The target is TrpR (YerC/YecD) from Pseudomonadota.

Target sequence: MRPVFKEAEESLYQTILTLENENECRCFFSDLCTPAELEALIDRWAVVPHIANGLPYRRIHEMTGVSVTTIGRVARFLTDGSGGYKNALKKWSSAPYAANSRSNKDD

Starting antibody Fv, numbered sequentially along each chain: VH: QVQLVQSGSELKKPGASVKVSCKASGYTFTDYTIHWVRQAPGQGLEWMGWIEAEEGEPTYADDFKGRFVFSLDTSVSTAYLQISSLKAEDTAVYYCARGDYDIGDPAYWGQGTLVTVSS VL: DIVMTQSPLSLPVTPGEPASISCKSSQSLYSYPYGKNTLAWYLQKPGQSPQLLIYWASDRASGVPDRFSGSGSGTDFTLKISRVEAEDVGVYYCKQTVFLMAFGQGTKLEIK

Co-folded model of the target and the binder:
Amino acid sequence: MRPVFKEAEESLYQTILTLENENECRCFFSDLCTPAELEALIDRWAVVPHIANGLPYRRIHEMTGVSVTTIGRVARFLTDGSGGYKNALKKWSSAPYAANSRSNKDD
Amino acid sequence: QVQLVQSGSELKKPGASVKVSCKASGYTFTDYTIHWVRQAPGQGLEWMGWIEAEEGEPTYADDFKGRFVFSLDTSVSTAYLQISSLKAEDTAVYYCARGDYDIGDPAYWGQGTLVTVSS
Amino acid sequence: DIVMTQSPLSLPVTPGEPASISCKSSQSLYSYPYGKNTLAWYLQKPGQSPQLLIYWASDRASGVPDRFSGSGSGTDFTLKISRVEAEDVGVYYCKQTVFLMAFGQGTKLEIK
């Protein structure tokens, strides 16, 4: 581990905690991440609620474009990780957003 | 039509193992998730977990992390529940169920398999 | 863990009369990707496997009669049967899908 890594890690977390709205988050993460890094973070988060709801990985792939391999890795962290996704789902369950259509696959 | 046909009842002694099968038909097996649900005699439904069939990835409810193992054989469209080191409290009906493609909820159920564990 | 609490646990009804079953969760069941409360209702008739009645709190599963209706949001949900029939006897379970799954303890509906 590099010198001062823990101090830098804590500073990053404390800085994130100062962000007050979506625009501040957008600016900070856009500066912090390369476009590829940000896309990977977005892909991982996008699949979390669907995995938690028990959707098949193929359906999640159809909805999000995220690879089945990535979906499987995220699923392992959802149940066997540090609890970060579980806690975020509790808090975010009150936020508005819609994914409101059925595929007709079972019709 | 979607069908899940489970293996027959089992009578086991404490400490033994059991493997319940759930043979699926009428759909593309790897496109869906298989749930396992336990119901002890006279008790309610208890979700044990699921296994995603494309990657073979199991997810267990906390109370079922350990002696309970989900697996698949995609060549015969069959899901399995294995219980090791059986205890008397494992006596129950075990259901498999296929999740709905869009909502995830178990929608098509097997007939159940009674596992009895007694001395 | 999300705890699902049903009431009543036993519900005797006269045929032709309405029935109502309550389900409360320990936390909100709203799922932002669906814009829905991911609460399902199941019926297990005597000697049978469970069957899905309602998903997303209020949507009837295929083949379920329209006398069954679900309502509610957040933490408080209700299943109503407008006119109970003899074939409706069994145990009714609510189930959440916000984080993995958990069933309520069940409500036994009986003809009195």
């Amino acid at each position: 581990m590099r010198p001062v890594f823990k101090e830098a890690e804590e500073s990053l977390y404390q800085t994130i905690l100062t962000l007050e709205n979506e625009n501040e988050c957008r600016c900070f993460f856009s500066d912090l991440c390369t476009p590829a890094e940000l896309e990977a973070l977005i892909d991982r988060w996008a699949v979390v609620p669907h995995i938690a709801n028990g959707l098949p990985y193929r359906r999640i792939h159809e909805m999000t474009g995220v690879s089945v391999t990535t979906i499987g890795r995220v699923a392992r962290f959802l149940t066997d990780g540090s609890g970060g996704y579980k806690n975020a789902l509790k808090k975010w369950s009150s936020a508005p957003y819609a994914a409101n259509s059925r595929s007709n696959k079972d019709d | 039509q979607v069908q899940l046909v489970q293996s027959g009842s089992e009578l086991k002694k404490p400490g033994a193992s059991v493997k319940v099968s759930c043979k699926a038909s009428g759909y593309t097996f790897t496109d869906y998730t298989i749930h396992w649900v336990r119901q002890a005699p006279g008790q309610g439904l208890e979700w044990m977990g699921w296994i995603e069939a494309e990657e073979g990835e199991p997810t267990y409810a906390d109370d079922f992390k350990g002696r309970f193992v989900f697996s698949l054989d995609t060549s015969v469209s069959t899901a399995y529940l294995q219980i090791s080191s059986l205890k008397a409290e494992d006596t129950a009906v075990y259901y498999c169920a296929r999740g709905d493609y869009d909502i995830g909820d178990p929608a098509y159920w097997g007939q159940g398999t009674l596992v009895t564990v007694s001395s | 863990d999300i705890v699902m609490t049903q009431s009543p646990l036993s519900l005797p009804v006269t045929p032709g009369e309405p029935a109502s079953i309550s389900c409360k969760s320990s936390q909100s069941l709203y799922s932002y990707p669906y814009g829905k409360n991911t609460l399902a209702w199941y019926l297990q008739k005597p000697g049978q496997s469970p069957q899905l009645l309602i998903y997303w709190a209020s949507d009837r599963a295929s083949g379920v009669p329209d006398r069954f209706s679900g309502s509610g949001s957040g933490t408080d949900f209700t299943l109503k049967i407008s006119r109970v029939e003899a074939e409706d006897v069994g145990v009714y379970y609510c189930k959440q899908t916000v984080f993995l799954m958990a069933f309520g303890q069940g409500t036994k509906l009986e003809i009195k």

All structures and binding outcomes here come from computation, not experiment.

## Step 1: Three small substitutions

What H:T33->N + H:E57->D + L:T97->S produces is tighter predicted binding, and this design becomes the reference. (H: and L: mark the heavy and light chains; target residues have no prefix.)

In CDR-H1, H:N33 hydrogen-bonds to the backbone of G54, a loop residue that threonine only grazes. In CDR-H2, the shorter H:D57 trades a salt bridge with R76 for a hydrogen bond to Y57, while L:S97 loses threonine's packing against N53. The new hydrogen bonds may outweigh the losses, though no mutation is isolated.

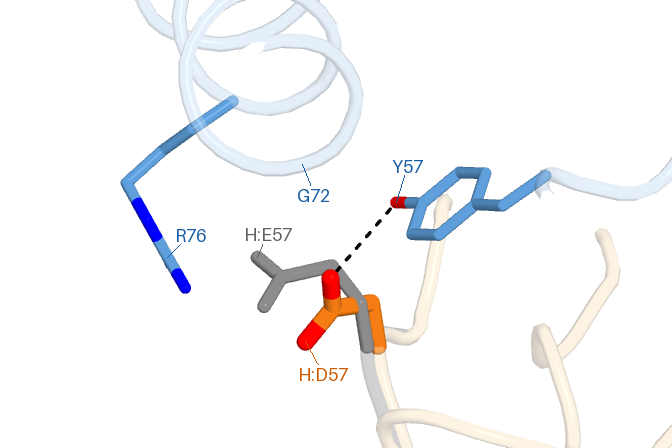
H:E57->D beside Y57 and R76, with the old side chain gray, the new one orange and target residues blue. The close-ups each come from a single predicted structure, whose polar contacts are dashed; some don't hold up in repeat predictions, and the text doesn't count them.

## Step 2: A glycine and two leucines

Adding H:D57->G + L:Y34->L + L:F99->L should make binding weaker, so the reference stays. Glycine gives up the hydrogen bond and packing with Y57. In CDR-L1, L:L34 lacks the hydroxyl that bonds to H50, and in CDR-L3, L:L99 keeps L89 but exchanges L78 and K86 for K90. Any of these losses could contribute.

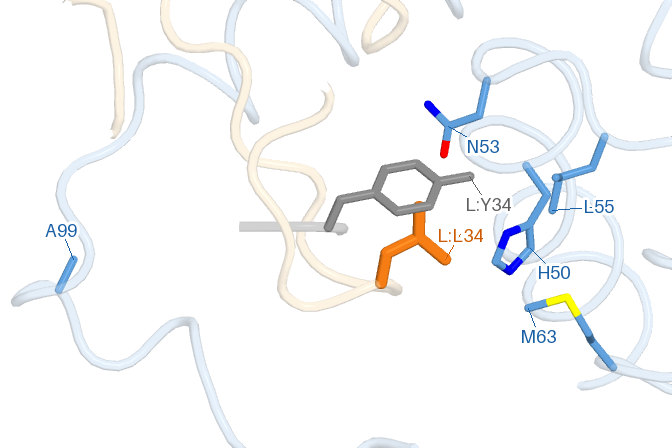
L:Y34->L near H50, N53 and L55.

## Step 3: Charge and size

Under H:D100->S + L:Q27->E + L:Y34->A, predicted binding is essentially unaffected, and the reference stands. H:S100 removes both a salt bridge with R102 and a likely repulsion from D106. L:E27 still lies against K90. L:A34 loses tyrosine's contacts, but other light-chain residues gain hydrogen bonds to N53, perhaps compensating.

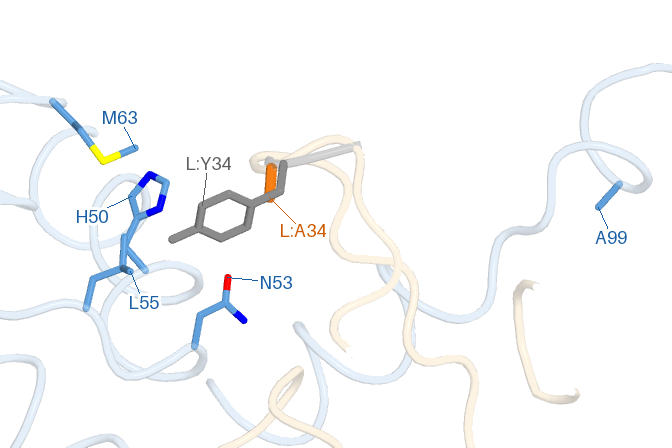
L:Y34->A near H50, N53 and L55.

## Step 4: Arginine in CDR-L1

What L:Y34->R produces is about the same computed binding, so it is not adopted. Arginine keeps the contact with L55 and hydrogen-bonds to N53 instead of H50, while the CDR-L3 backbone also gains bonds to N53. An aromatic ring is apparently dispensable here.

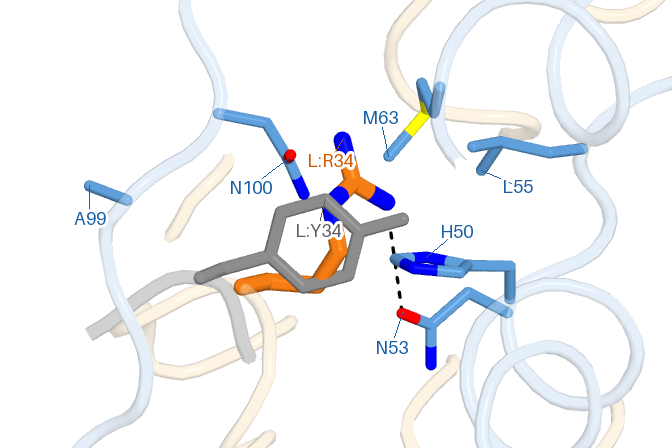
L:Y34->R with H50, N53 and L55.

## Step 5: CDR-H1 and CDR-H2

Adding H:D31->E + H:N33->G + H:E55->V is expected to weaken binding, leaving the reference in place. Despite keeping its charge, H:E31 loses the salt bridges with R58 and K105, and H:G33 has no amide to offer G54. H:V55 preserves packing against Y57 and V68, so the CDR-H1 mutations are the likelier causes.

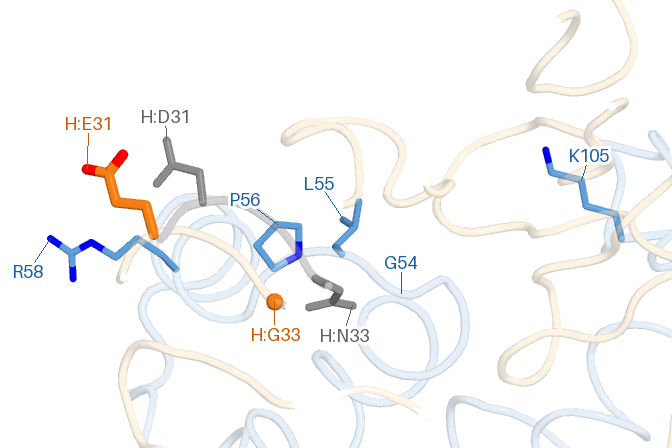
H:D31->E + H:N33->G near G54, R58 and K105.

## Step 6: Leucine in CDR-H2

Under H:E54->L, predicted binding is better, and this design becomes the reference. Glutamate's salt bridge with R58 gives way to leucine packing against V68, and H:E52 gains a hydrogen bond to the Y57 backbone. Because charged groups must shed water to pair, a nonpolar contact can be worth more than a salt bridge, as seems true here.

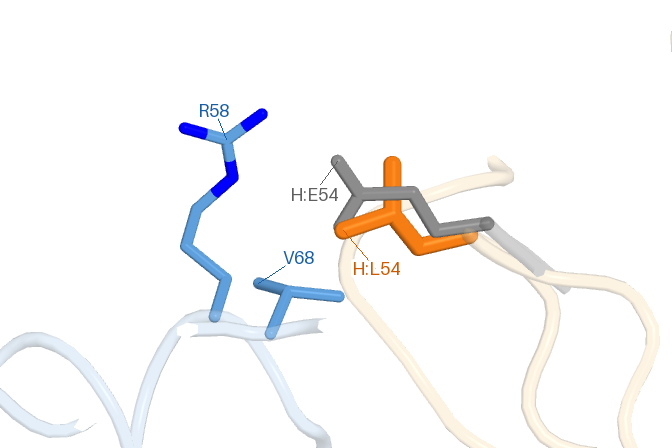
H:E54->L beside R58 and V68.

## Step 7: Polar residues in three loops

What H:D100->E + L:P33->K + L:F99->N produces is far weaker predicted binding, and the reference holds. The complex cannot be modelled reliably, so no new contacts explain the result. In the reference, H:D100 only brushes P56, whereas L:P33 rests against P49 and L:F99 against L78, K86 and L89. Making those two nonpolar residues polar is plausibly costly.

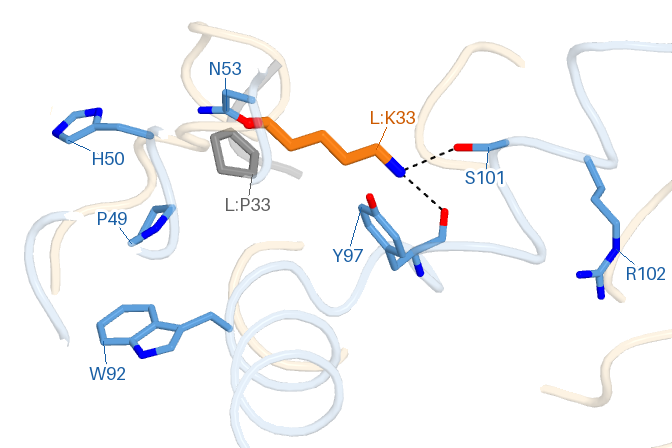
L:P33->K with P49, H50 and W92.

## Step 8: CDR-H1 and CDR-L1

Adding H:N33->G + L:Y34->S + L:T38->N should make binding much weaker, so none is kept. H:G33 loses G54 and P56, and L:S34 loses H50, N53 and L55, while L:N38 gains a hydrogen bond to N53. Since step 3 tolerates a small residue at L:34, suspicion falls on the glycine, or on loosening both holds on this stretch together.

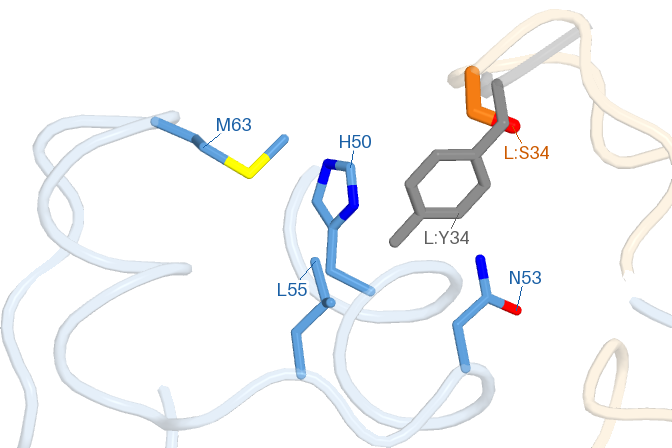
L:Y34->S near H50, N53 and L55.

## Step 9: Proline, arginine and glycine

Under H:D31->P + H:G104->R + L:S28->G, modelled binding is worse, and the reference remains. H:P31 touches R58 but cannot pair with its charge, and the neighboring heavy-chain contacts with P56, Y57 and V68 are reduced. These losses seem to outweigh the new packing of H:R104 against N53 and L55 and a backbone hydrogen bond from L:G28 to S93.

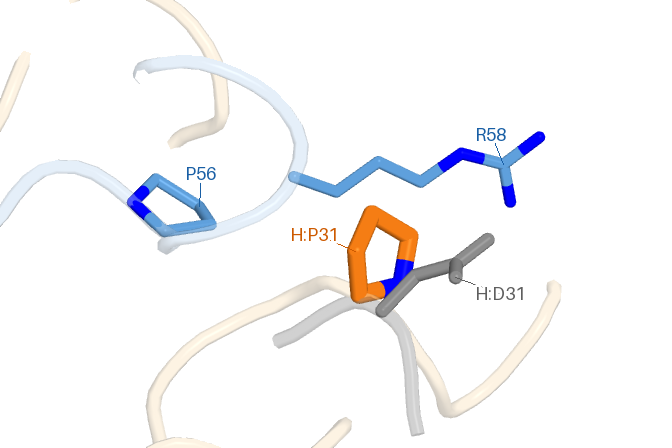
H:D31->P beside P56 and R58.

## Step 10: An acid and two aromatics

What H:D102->L + L:Y32->S + L:F99->N produces is a large drop in predicted binding, so the set is discarded. In CDR-H3, H:L102 touches R59 without aspartate's salt bridge. L:S32 loses tyrosine's packing against W92 and S93, and L:N99 retains only L89. Removing a charge pair and two broad rings together probably explains the drop.

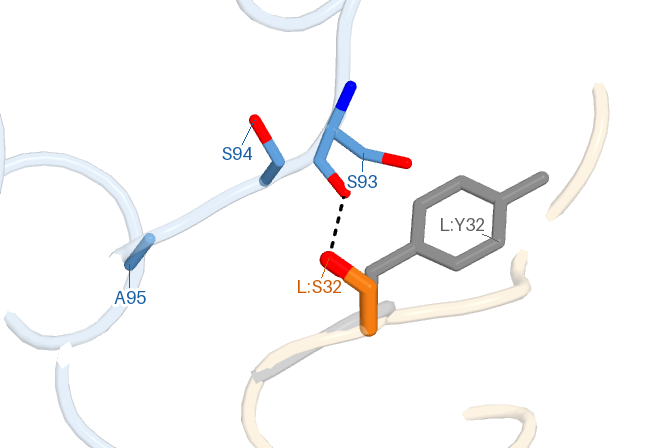
L:Y32->S near S93, S94 and A95, with the old binder laid onto the new pose.

## Step 11: Heavy-chain positions 31, 50 and 52

Adding H:D31->Y + H:W50->I + H:E52->L is predicted to weaken binding greatly, and the reference is unchanged. H:Y31 replaces the R58 salt bridge with a hydrogen bond, and H:I50 still meets G54. The H:L52 side chain cannot bond to the Y57 backbone; H:D57 also loses its bond to Y57, and packing against V68 lapses. The polar contacts may hold CDR-H2 in position.

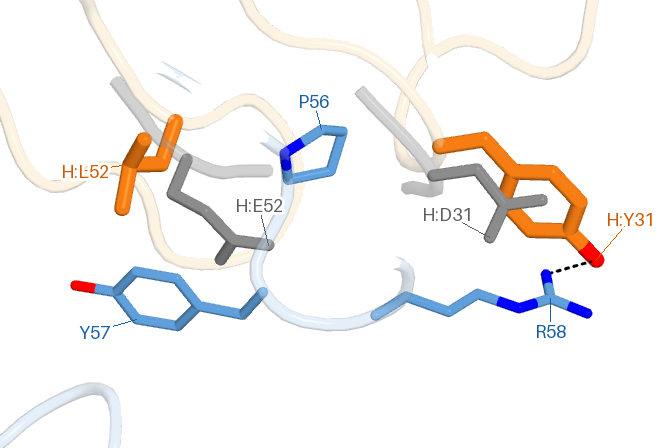
H:D31->Y + H:E52->L with P56, Y57 and R58.

## Step 12: CDR-H2 and both third loops

Under H:E52->D + H:I103->T + L:V98->Y, computed binding is better, making this the reference. Where valine only skims A52 and N53, L:Y98 reaches L89 and S93 and hydrogen-bonds to the L89 backbone. H:D52 preserves the Y57 contacts, and H:T103, like isoleucine, hardly meets the target. Tyrosine is the likeliest contributor, although it is not tested alone and H:L54 and L:Y32 also gain packing.

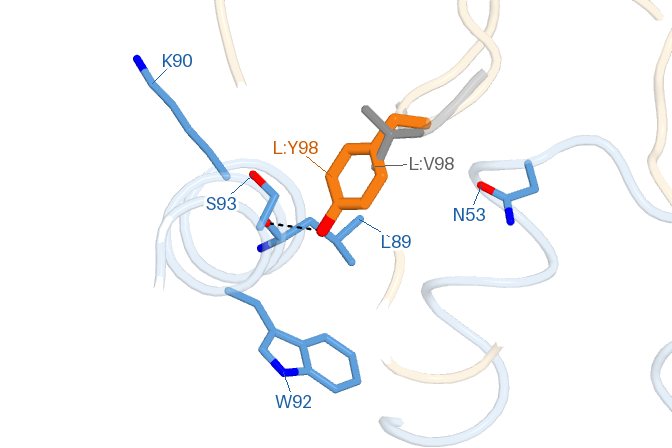
L:V98->Y with N53, L89 and S93.

## Step 13: A valine and two histidines

What H:L54->V + H:D57->H + L:Y98->H produces is weaker predicted binding, so the reference stays. H:V54 touches Y57 instead of R58 and V68, and H:H57 leaves Y57 for R76. L:H98 keeps S93 but loses both packing and hydrogen bonding with L89. Shorter reach at H:54 and L:98 may matter, as may the lost bonds to Y57.

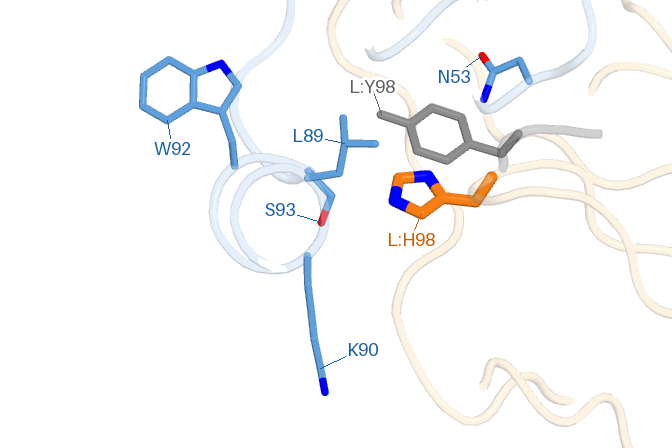
L:Y98->H beside L89 and S93.

## Step 14: CDR-L1 and CDR-L3

Adding L:S28->F + L:F99->L + L:L100->G should make binding weaker, and the set is dropped. L:F28 touches S93 without serine's hydrogen bonds, and L:L99 gains A52 but loses L78 and L89. L:G100 keeps the backbone bond to A52, which needs no side chain, but no longer covers T79. Each loss could play a part.

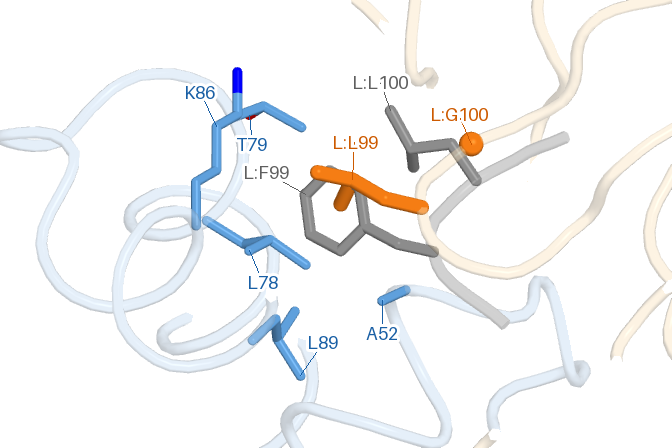
L:F99->L + L:L100->G with A52, L78, T79, K86 and L89.

## Step 15: An isomer of leucine

Under L:L100->I, predicted binding is worse, so leucine stays. Both residues bond to the A52 backbone and lie against T79, so their own contacts do not explain the difference. Branching nearer the backbone may shift neighboring CDR-L1, which loses contacts with K90, W92 and A95.

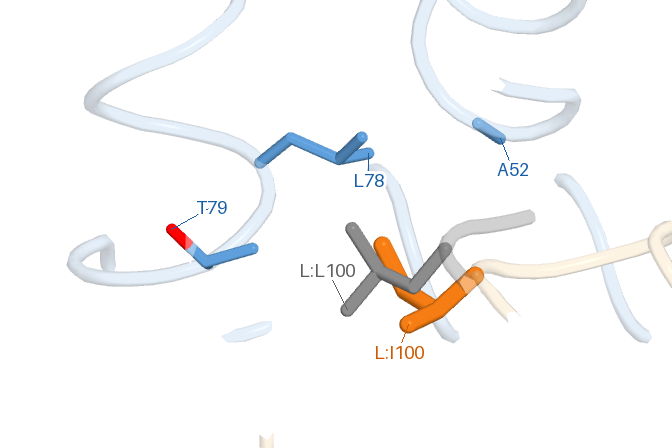
L:L100->I beside A52, L78 and T79.

## The final design

The best design is that of step 12, predicted to bind far better than the start, with a confidently modelled interface. It carries H:T33->N + H:E52->D + H:E54->L + H:E57->D + H:I103->T + L:T97->S + L:V98->Y.

Final sequence: VH: QVQLVQSGSELKKPGASVKVSCKASGYTFTDYNIHWVRQAPGQGLEWMGWIDALEGDPTYADDFKGRFVFSLDTSVSTAYLQISSLKAEDTAVYYCARGDYDTGDPAYWGQGTLVTVSS VL: DIVMTQSPLSLPVTPGEPASISCKSSQSLYSYPYGKNTLAWYLQKPGQSPQLLIYWASDRASGVPDRFSGSGSGTDFTLKISRVEAEDVGVYYCKQSYFLMAFGQGTKLEIK

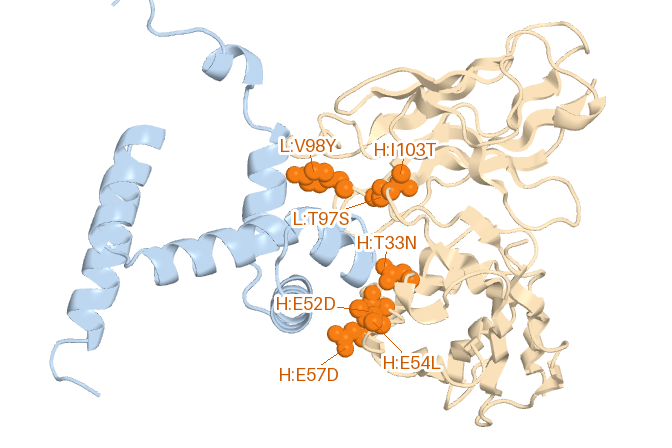
The final complex, with the target pale blue, the binder pale orange and side chains that differ from the start as orange spheres.

Along G54 to R59, the predictions favor short polar side chains: an amide at H:33 for the G54 backbone, aspartates at H:52 and H:57 for Y57, and aspartates at H:31 and H:102 for R58 and R59. H:W50 and H:Y101 add aromatic packing, and beside V68, leucine is preferred to glutamate at H:54.

On the light chain, they favor large side chains against the target's helices: L:Y32 at W92, L:Y98 at L89 and S93, L:F99 at L78, K86 and L89, and L:L100 at T79. L:34 is more permissive and accepts arginine.

The predictions argue against isoleucine at L:100 and, less certainly because the mutations come in groups, against glycine at H:33, replacing the listed aspartates, or shrinking L:F99.